Design review: a nanobody against the DUF3219 domain protein of Geomicrobium

The target is a DUF3219 domain-containing protein from Geomicrobium, and the binder, a nanobody, covers a surface where strands meet a helix. Strand residues H3, H10, E12, M14, Q28 and H30 offer polar and mixed contacts. A greasy patch formed by I11, F27, A36, V37 and L40 lies beside them, with the acidic D33 close by and M1 at the edge. Both the complexes and the verdicts below are computed, not measured, so whether any of these designs binds is unknown.

Residues are numbered sequentially along each chain.

Target sequence: MIHIKLDDNHIEAMDWAEDDQSIHFTFQVHSNDYHAVTTLLYRQRFLVTIPDQNRSFNGSIINYSTSITNLYEPDQVGTFSLTLQKEGDVHEA

Starting binder sequence: QVQLQESGGGLVQAGGSLRLSCAASGSIVSRYTSTWYRQAPGKQREWVATMLLNGRTLYASSVEGRFTLSRDNAKNTVYLQMNSLKPEDTAVYYCNLIRFLDSYWGQGTQVTVSS

A model of the two together, with the target as the first chain:
């Protein structure tokens, strides 16, 4: 479990996987927040901040998916899966 | 505006138990991911345990099997039951309620475990 930020948005990230070029993680979203999450993901690019590791980097969305099957039911919890490409980890040499 | 009141800290001998409470006002606690962090003097803040929105609990390896999260929705309170306490568990413990848009912190409660 890692606490991160996408810009100013707080996420408790599960299933964290990271290599030199990308990060992958999952997080849970209450149905009341679905529009806010999908609106944020539409931006495509974020400053990713990992406060407890004292690091940050820019990332852009490669892919996301959600476990939510019925967006119209109240009080549901879905899992979003998100993969970001790290920007700036491709240096011009 | 969400406000958190932590309680239940104190001094305890090694092997003892404490139960920390995080009571929320201004919102419903089950709509947030509930996380406990701790910070000892001179150390970085450390993740301890998280209760996810669906009620699943996750623990740091250093506390797994000894600490247990629970939630009482009627009291709008999250609990951290800490058993088999060790001197290395000495820290200020912080409750944190997180949703995608917001993060709220309590003031911290001191836990001191004497050998």
């Amino acid at each position: 479990m890692i606490h991160i930020k996408l810009d100013d948005n707080h996420i408790e990230a599960m299933d964290w996987a990271e290599d030199d070029q990308s990060i992958h993680f999952t997080f849970q979203v209450h149905s009341n927040d679905y529009h806010a999450v999908t609106t944020l993901l539409y931006r495509q690019r974020f400053l990713v901040t990992i406060p407890d590791q004292n690091r940050s980097f820019n990332g852009s969305i490669i892919n996301y998916s959600t476990s939510i099957t019925n967006l119209y039911e109240p009080d549901q919890v879905g899992t979003f899966s998100l993969t970001l490409q790290k920007e700036g980890d491709v240096h011009e040499a | 505006q969400v406000q958190l009141q932590e309680s239940g800290g104190g001094l305890v001998q090694a092997g003892g138990s404490l139960r920390l409470s995080c009571a929320a006002s201004g919102s419903i606690v089950s709509r947030y991911t509930s996380t406990w962090y701790r910070q000892a003097p001179g150390k970085q803040r450390e993740w301890v345990a998280t209760m996810l929105l669906n009620g699943r609990t996750l623990y740091a390896s250093s506390v797994e099997g000894r600490f247990t999260l629970s939630r009482d929705n009627a009291k709008n309170t999250v609990y951290l039951q800490m058993n088999s306490l060790k001197p290395e568990d000495t820290a200020v413990y912080y409750c944190n309620l997180i949703r995608f848009l917001d993060s709220y912190w309590g003031q911290g409660t001191q836990v001191t475990v004497s050998s």

In the starting design, binder F100 fills the greasy patch and pairs backbone to backbone with target H10. Binder R99 forms a salt bridge with D33, L53 and N54 hold the Q28 strand, and T33, T35 and Y37 gather around E12. This design is the first running best.

Trial 1 combines R99K and L101D in CDR3. R99 holds its salt bridge with target D33, while L101 rests against A36. With the running best as the baseline, the pair is predicted to lower affinity for the target, so the running best stays. The model finds no reliable placement for either new side chain. A likely factor is that a charged aspartate is a poor substitute for leucine against A36, though the two effects are not separated.

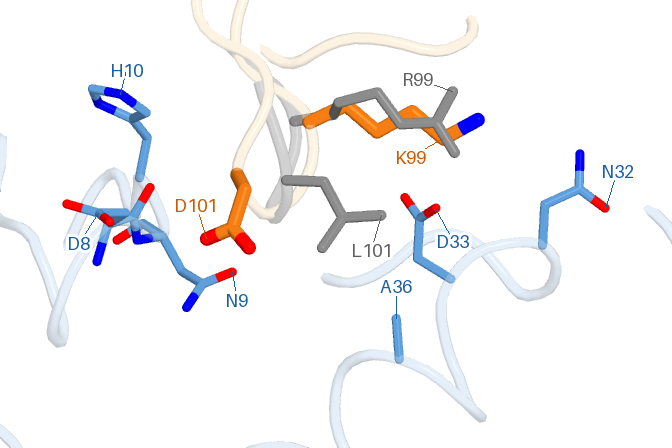
Close-up of R99K and L101D laid onto the earlier design's pose, with target residues D8, N9, H10, N32, D33 and A36. In every panel, a dashed line is a polar contact in that particular model; only those that persist from model to model count as bonds in the text.

Trial 2 combines L53N in CDR2 with F100D in CDR3. L53 hydrogen-bonds to Q28 through its backbone and lies against Q28, V29, H30 and V77; F100 sits among N9, I11, F27, A36, V37 and L40. Relative to the running best, the variant probably binds worse, by prediction, and is dropped. Its interface cannot be placed with confidence. Both swaps put polarity where the binder had greasy contact, and a charge at 100 seems especially unsuited to that patch.

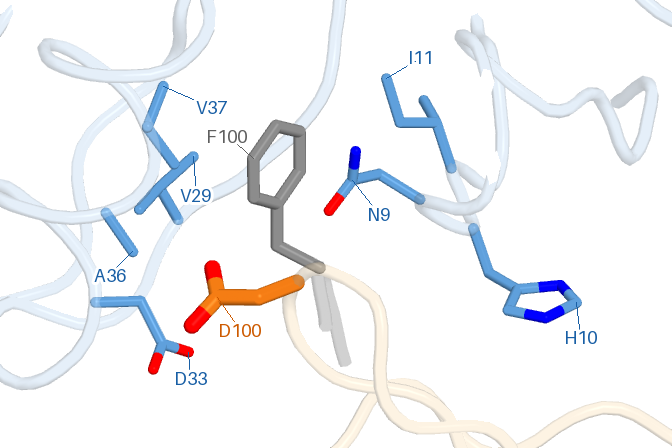
Close-up of F100D laid onto the earlier design's pose, with target residues N9, H10, I11, V29, D33, A36 and V37.

Trial 3 combines L52F in CDR2 with F100N in CDR3. L52 touches target M14 and Q28, and F100 again starts in the greasy patch. The combination is likely a setback in the computed comparison, and the running best is kept. No dependable contacts emerge for F52 or N100. Asparagine is uncharged but still polar, which probably suits the patch poorly; the share owed to L52F is unknown.

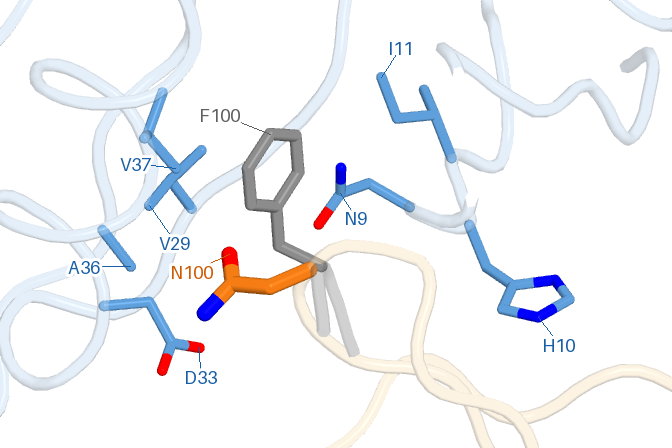
Close-up of F100N laid onto the earlier design's pose, with target residues N9, H10, I11, V29, D33, A36 and V37.

Trial 4 combines L58S in CDR2 with D102R in CDR3. L58 rests against target M1, while D102 makes only marginal contact with H10. Incorporating the two swaps is predicted not to alter affinity appreciably, and the running best stays. S58 has no lasting contact with the target, R102 remains marginal, and L101 loses A36. The contact between residue 58 and M1 may simply matter little, since W47 and T50 also touch M1 in the running best.

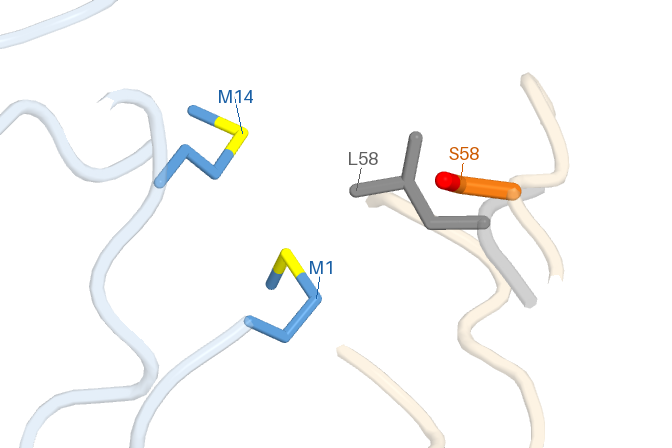
Close-up of L58S, with target residues M1 and M14.

Trial 5 combines I98Q and F100L, both in CDR3. I98 lies against target H3, H10 and E12; F100 occupies the greasy patch. The modeled complex suggests that this pair, versus the running best, loosens binding to the target, and neither swap is carried forward. The new contacts cannot be read reliably. Leucine is greasy but lacks an aromatic ring, so greasiness alone may not be enough at 100, although I98Q could also contribute.

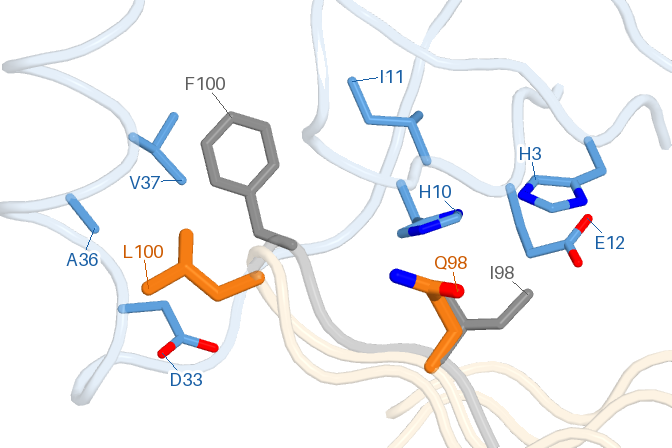
Close-up of I98Q and F100L laid onto the earlier design's pose, with target residues H3, H10, I11, E12, D33, A36 and V37.

Trial 6 combines T33R in CDR1 with L53N in CDR2. T33 touches target E12, and L53 covers the strand from Q28 to H30 along with V77. The pair in the binder is likely a poorer binder than the running best, according to the prediction, and is set aside. Neither new side chain settles into a trustworthy position. An arginine could in principle attract E12, but any such benefit does not rescue the pair; loss of leucine's greasy contact is a plausible cost.

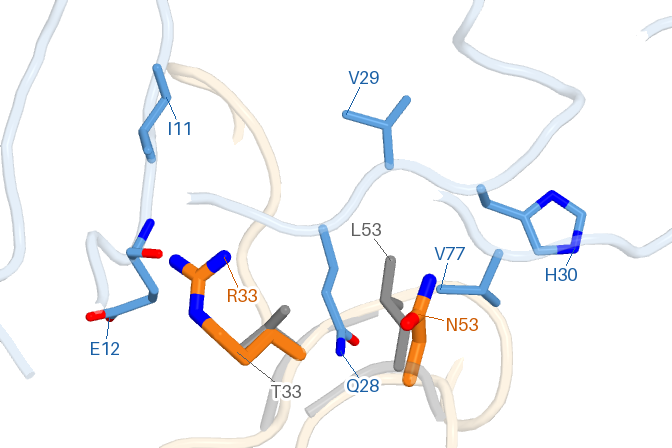
Close-up of T33R and L53N laid onto the earlier design's pose, with target residues I11, E12, Q28, V29, H30 and V77.

Trial 7 combines I98H and S103V in CDR3. I98 contacts target H3, H10 and E12, while S103 contacts H10. With the running best as the baseline, the combination is predicted to lower affinity for the target, and the running best remains. The model gives no firm contacts for H98 or V103, so they do not explain the result or show which swap is responsible.

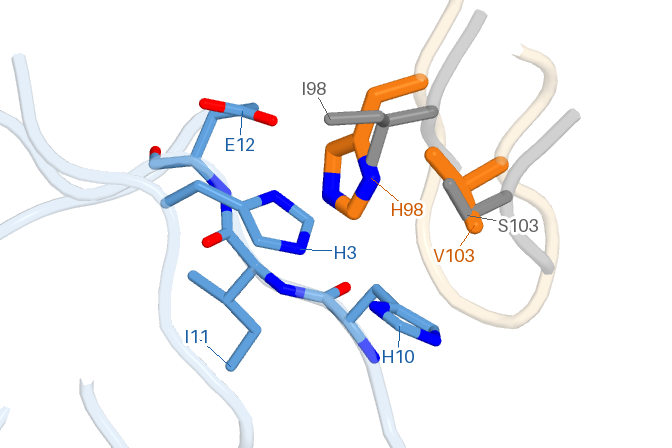
Close-up of I98H and S103V, with target residues H3, H10, I11 and E12.

Trial 8 combines T50N and L52S in CDR2. T50 rests on target M1, and L52 on M14 and Q28. Relative to the running best, the variant probably binds worse in the model, so both swaps are left out. Their new positions are uncertain. Serine is smaller and more polar than leucine, which may weaken the contact with M14, but T50N is not tested separately here.

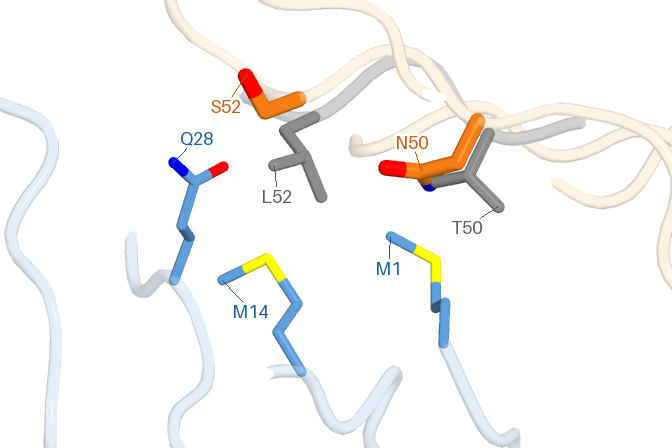
Close-up of T50N and L52S, with target residues M1, M14 and Q28.

Trial 9 combines R31E in CDR1 with F100E in CDR3. R31 lies only at the fringe of target H30 and N32, whereas F100 is buried in the greasy patch. The pair is likely a setback, as computed, and the running best is unchanged. No reliable interface forms around either glutamate. Placing a negative charge among greasy side chains is the likelier problem, though R31E cannot be excluded.

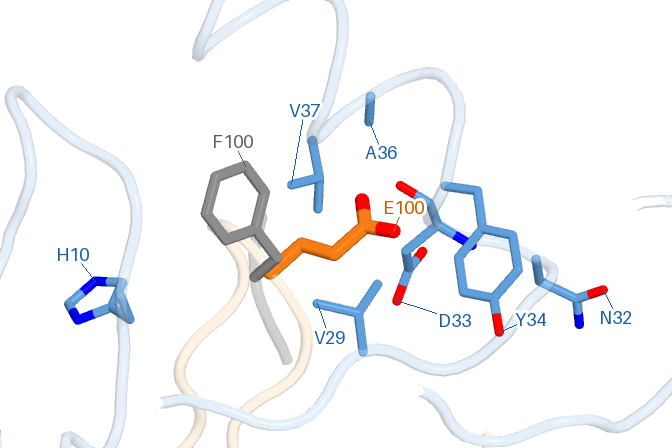
Close-up of F100E laid onto the earlier design's pose, with target residues H10, V29, N32, D33, Y34, A36 and V37.

Trial 10 combines N54W in CDR2 with S103N in CDR3. N54 hydrogen-bonds to target Q28 through both backbone and side chain, and S103 touches H10. Incorporating these swaps is predicted to reduce affinity, and they are not kept. Contacts for W54 and N103 remain unresolved. Tryptophan is bulky and cannot readily replace asparagine's polar role beside Q28, which may account for part of the loss.

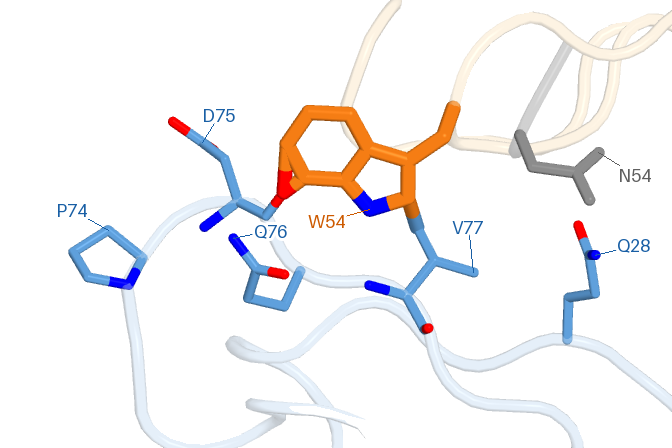
Close-up of N54W, with target residues Q28, P74, D75, Q76 and V77.

Trial 11 makes one swap, S103Q, in CDR3, where S103 touches target H10. The modeled complex suggests that S103Q, versus the running best, leaves binding to the target about the same, so the running best stays. Q103 still touches H10, while F100 loses its contact with F27. The longer polar side chain appears tolerated but adds no new partner.

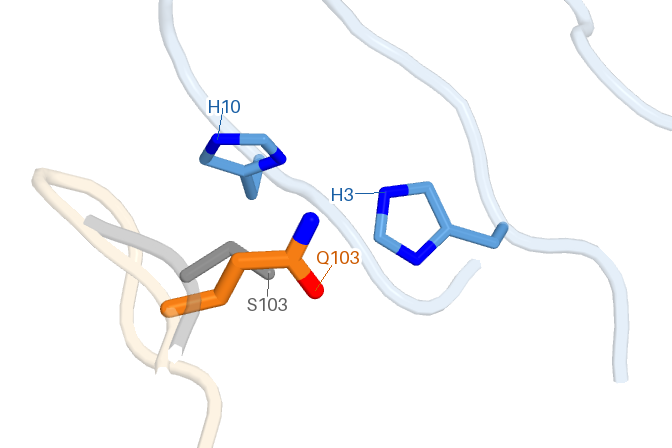
Close-up of S103Q, with target residues H3 and H10.

Trial 12 combines N54D in CDR2 with S103Y in CDR3. N54 bonds to target Q28 through backbone and side chain; S103 touches H10. The pair in the binder is likely a better binder than the running best, by prediction, and both swaps are carried forward. D54 keeps both kinds of hydrogen bond to Q28, and Y103 touches H3 as well as H10. Tyrosine's larger aromatic surface may help, but the gain belongs to the pair.

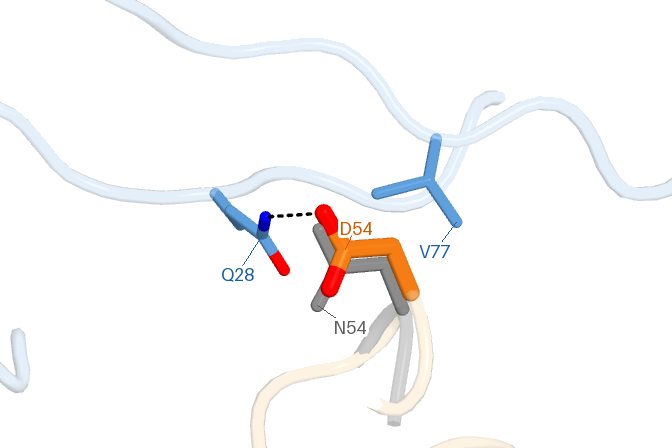
Close-up of N54D, with target residues Q28 and V77.

Trial 13 makes one swap, R99Y, in CDR3. R99 packs against target D33 and forms a salt bridge with it. With the running best as the baseline, R99Y is predicted to raise affinity for the target and is carried forward. The Y99 side chain hydrogen-bonds to D33 and to the backbone of H30, and also packs against both residues. Nearby, R31 gives up a salt bridge with D75 but gains a backbone hydrogen bond to H30. An aromatic side chain that can also hydrogen-bond plausibly offers more here than charge alone.

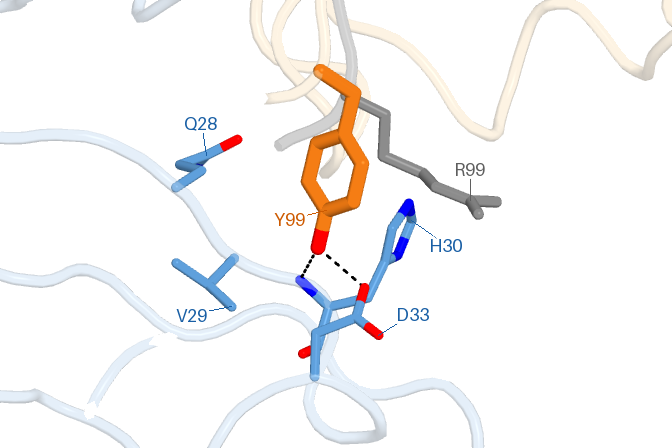
Close-up of R99Y, with target residues Q28, V29, H30 and D33.

Trial 14 combines T33L in CDR1 with F100Y in CDR3. T33 touches target E12; F100 now lies among N9, I11, F27, V29 and V37, still paired with H10 through the backbone. Relative to the running best, the variant probably binds far worse, by prediction, and is rejected. Its contacts cannot be trusted. Tyrosine retains the ring but adds a polar hydroxyl, which may not suit the greasy patch; leucine also gives up threonine's polarity beside E12.

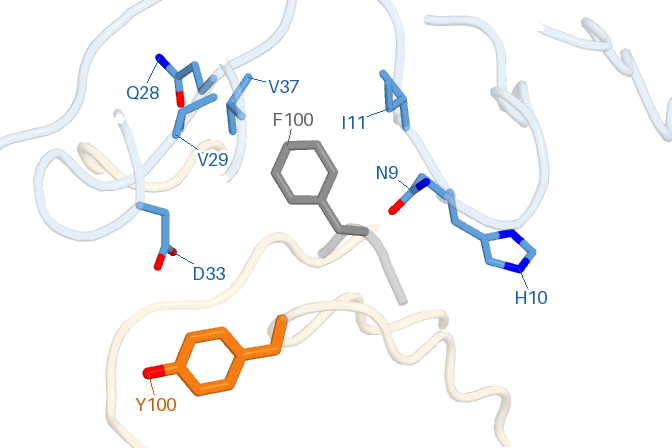
Close-up of F100Y laid onto the earlier design's pose, with target residues N9, H10, I11, Q28, V29, D33 and V37.

Trial 15 combines L58Q in CDR2 with I98S in CDR3. L58 rests on target M1, and I98 on H3, H10 and E12. The pair is likely a large improvement in the computed comparison, and both swaps join the running best. Q58 keeps M1, S98 hydrogen-bonds to E12, and Y103 gains a hydrogen bond to H3, while Y37 loses its bond to E12. A small polar residue next to acidic E12 is a plausible contributor, but the swaps are not separated.

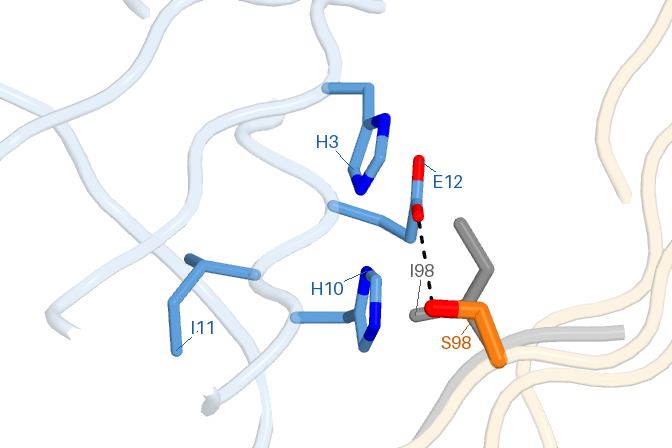
Close-up of I98S, with target residues H3, H10, I11 and E12.

Trial 16 makes one swap, R31Q, in CDR1, where R31 hydrogen-bonds to target H30 through its backbone. Incorporating R31Q is predicted to leave affinity about the same, and the running best stays. Q31 keeps that backbone bond, and F100 gains contact with L40. Because the bond does not depend on the side chain's charge, losing the charge may cost little.

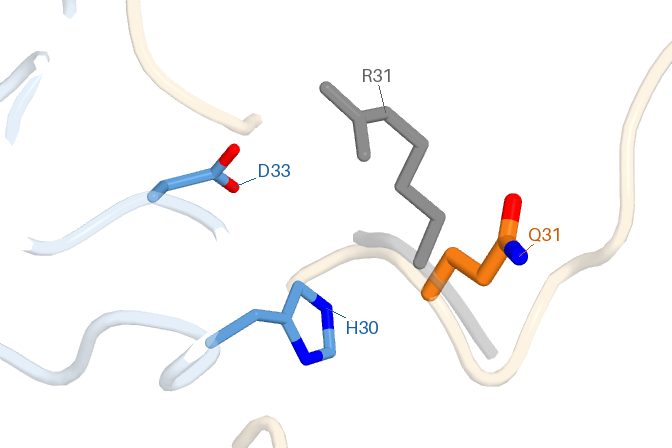
Close-up of R31Q, with target residues H30 and D33.

Trial 17 makes one swap, T50A, in CDR2, where T50 rests on target M1. The modeled complex suggests that T50A, versus the running best, does not appreciably change binding to the target, and it is not adopted. A50 still touches M1, and R31 now packs on H30. Threonine's hydroxyl seems dispensable at this spot.

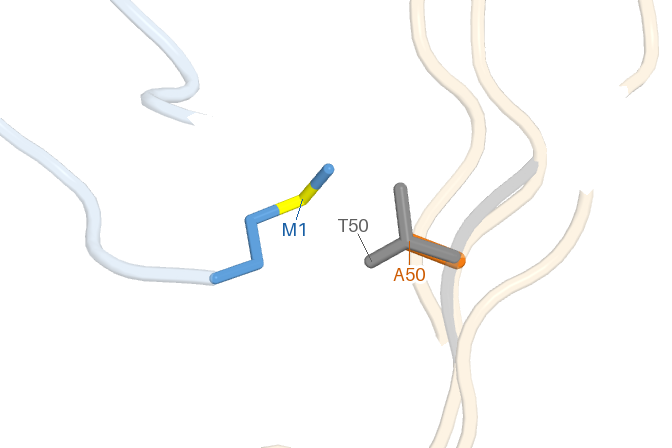
Close-up of T50A, with target residue M1.

Trial 18 combines L52N in CDR2 with Y99L in CDR3. L52 lies against target M1 and M14; Y99 packs on H30 and D33 and hydrogen-bonds to both. The pair in the binder is likely a far poorer binder than the running best, by prediction, and is discarded. Neither replacement has a dependable placement. Leucine cannot make tyrosine's side-chain hydrogen bonds, and asparagine is less greasy than leucine near the methionines; either change could contribute.

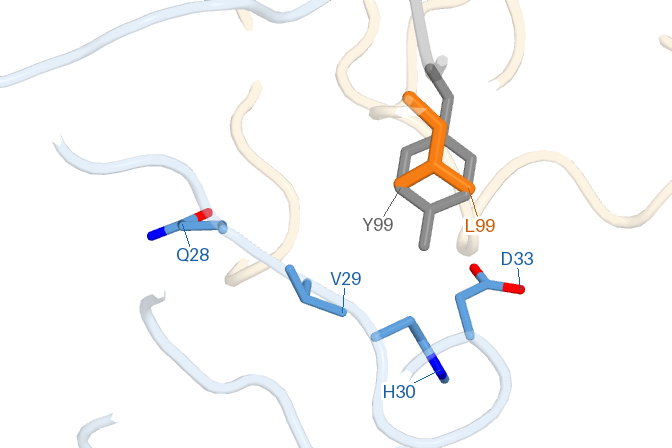
Close-up of Y99L, with target residues Q28, V29, H30 and D33.

The best design overall is the running best set in trial 15. It carries N54D, S103Y, R99Y, L58Q and I98S, and is predicted to bind far better than the starting design.

Final binder sequence: QVQLQESGGGLVQAGGSLRLSCAASGSIVSRYTSTWYRQAPGKQREWVATMLLDGRTQYASSVEGRFTLSRDNAKNTVYLQMNSLKPEDTAVYYCNLSYFLDYYWGQGTQVTVSS

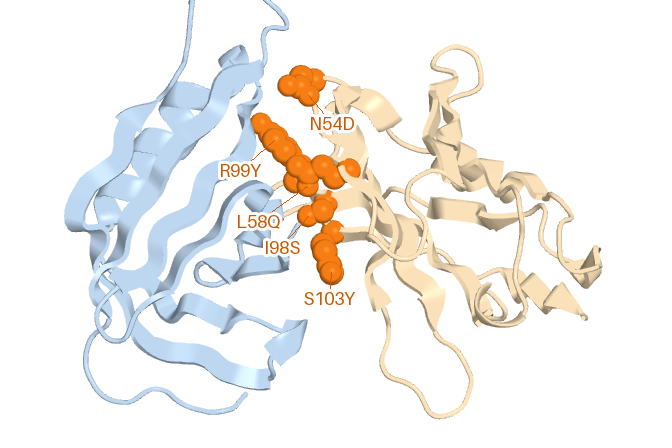
The whole final complex, with the target in pale blue, the binder in pale orange and the side chains that differ from the start as orange spheres.

For this target, the predictions favor a binder built around F100. Every replacement tried there, whether acidic, amide, leucine or tyrosine, falls in a losing pair, so phenylalanine is the safest choice for the greasy patch, even though no swap at 100 was tested alone. Next to it, position 99 favors tyrosine, whose gain over arginine is isolated; it can both pack and hydrogen-bond at H30 and D33.

Along the Q28 strand, the predictions favor keeping L53 for its greasy contact and backbone bond, and a small polar residue at 54, with aspartate present in the best design. L52 also looks worth keeping near M1 and M14, since phenylalanine, serine and asparagine all appear in losing pairs. Around E12 and the histidines, serine at 98 and tyrosine at 103 belong to winning pairs, but their separate contributions are unproven. T33 is best left alone until its swaps are tested singly.

The edge is more forgiving. T50A and R31Q change little on their own, and position 58 accepts serine or glutamine within pairs that do not lose. The main things to avoid are charge or added polarity in the F100 patch, and giving up the greasy contacts of L53.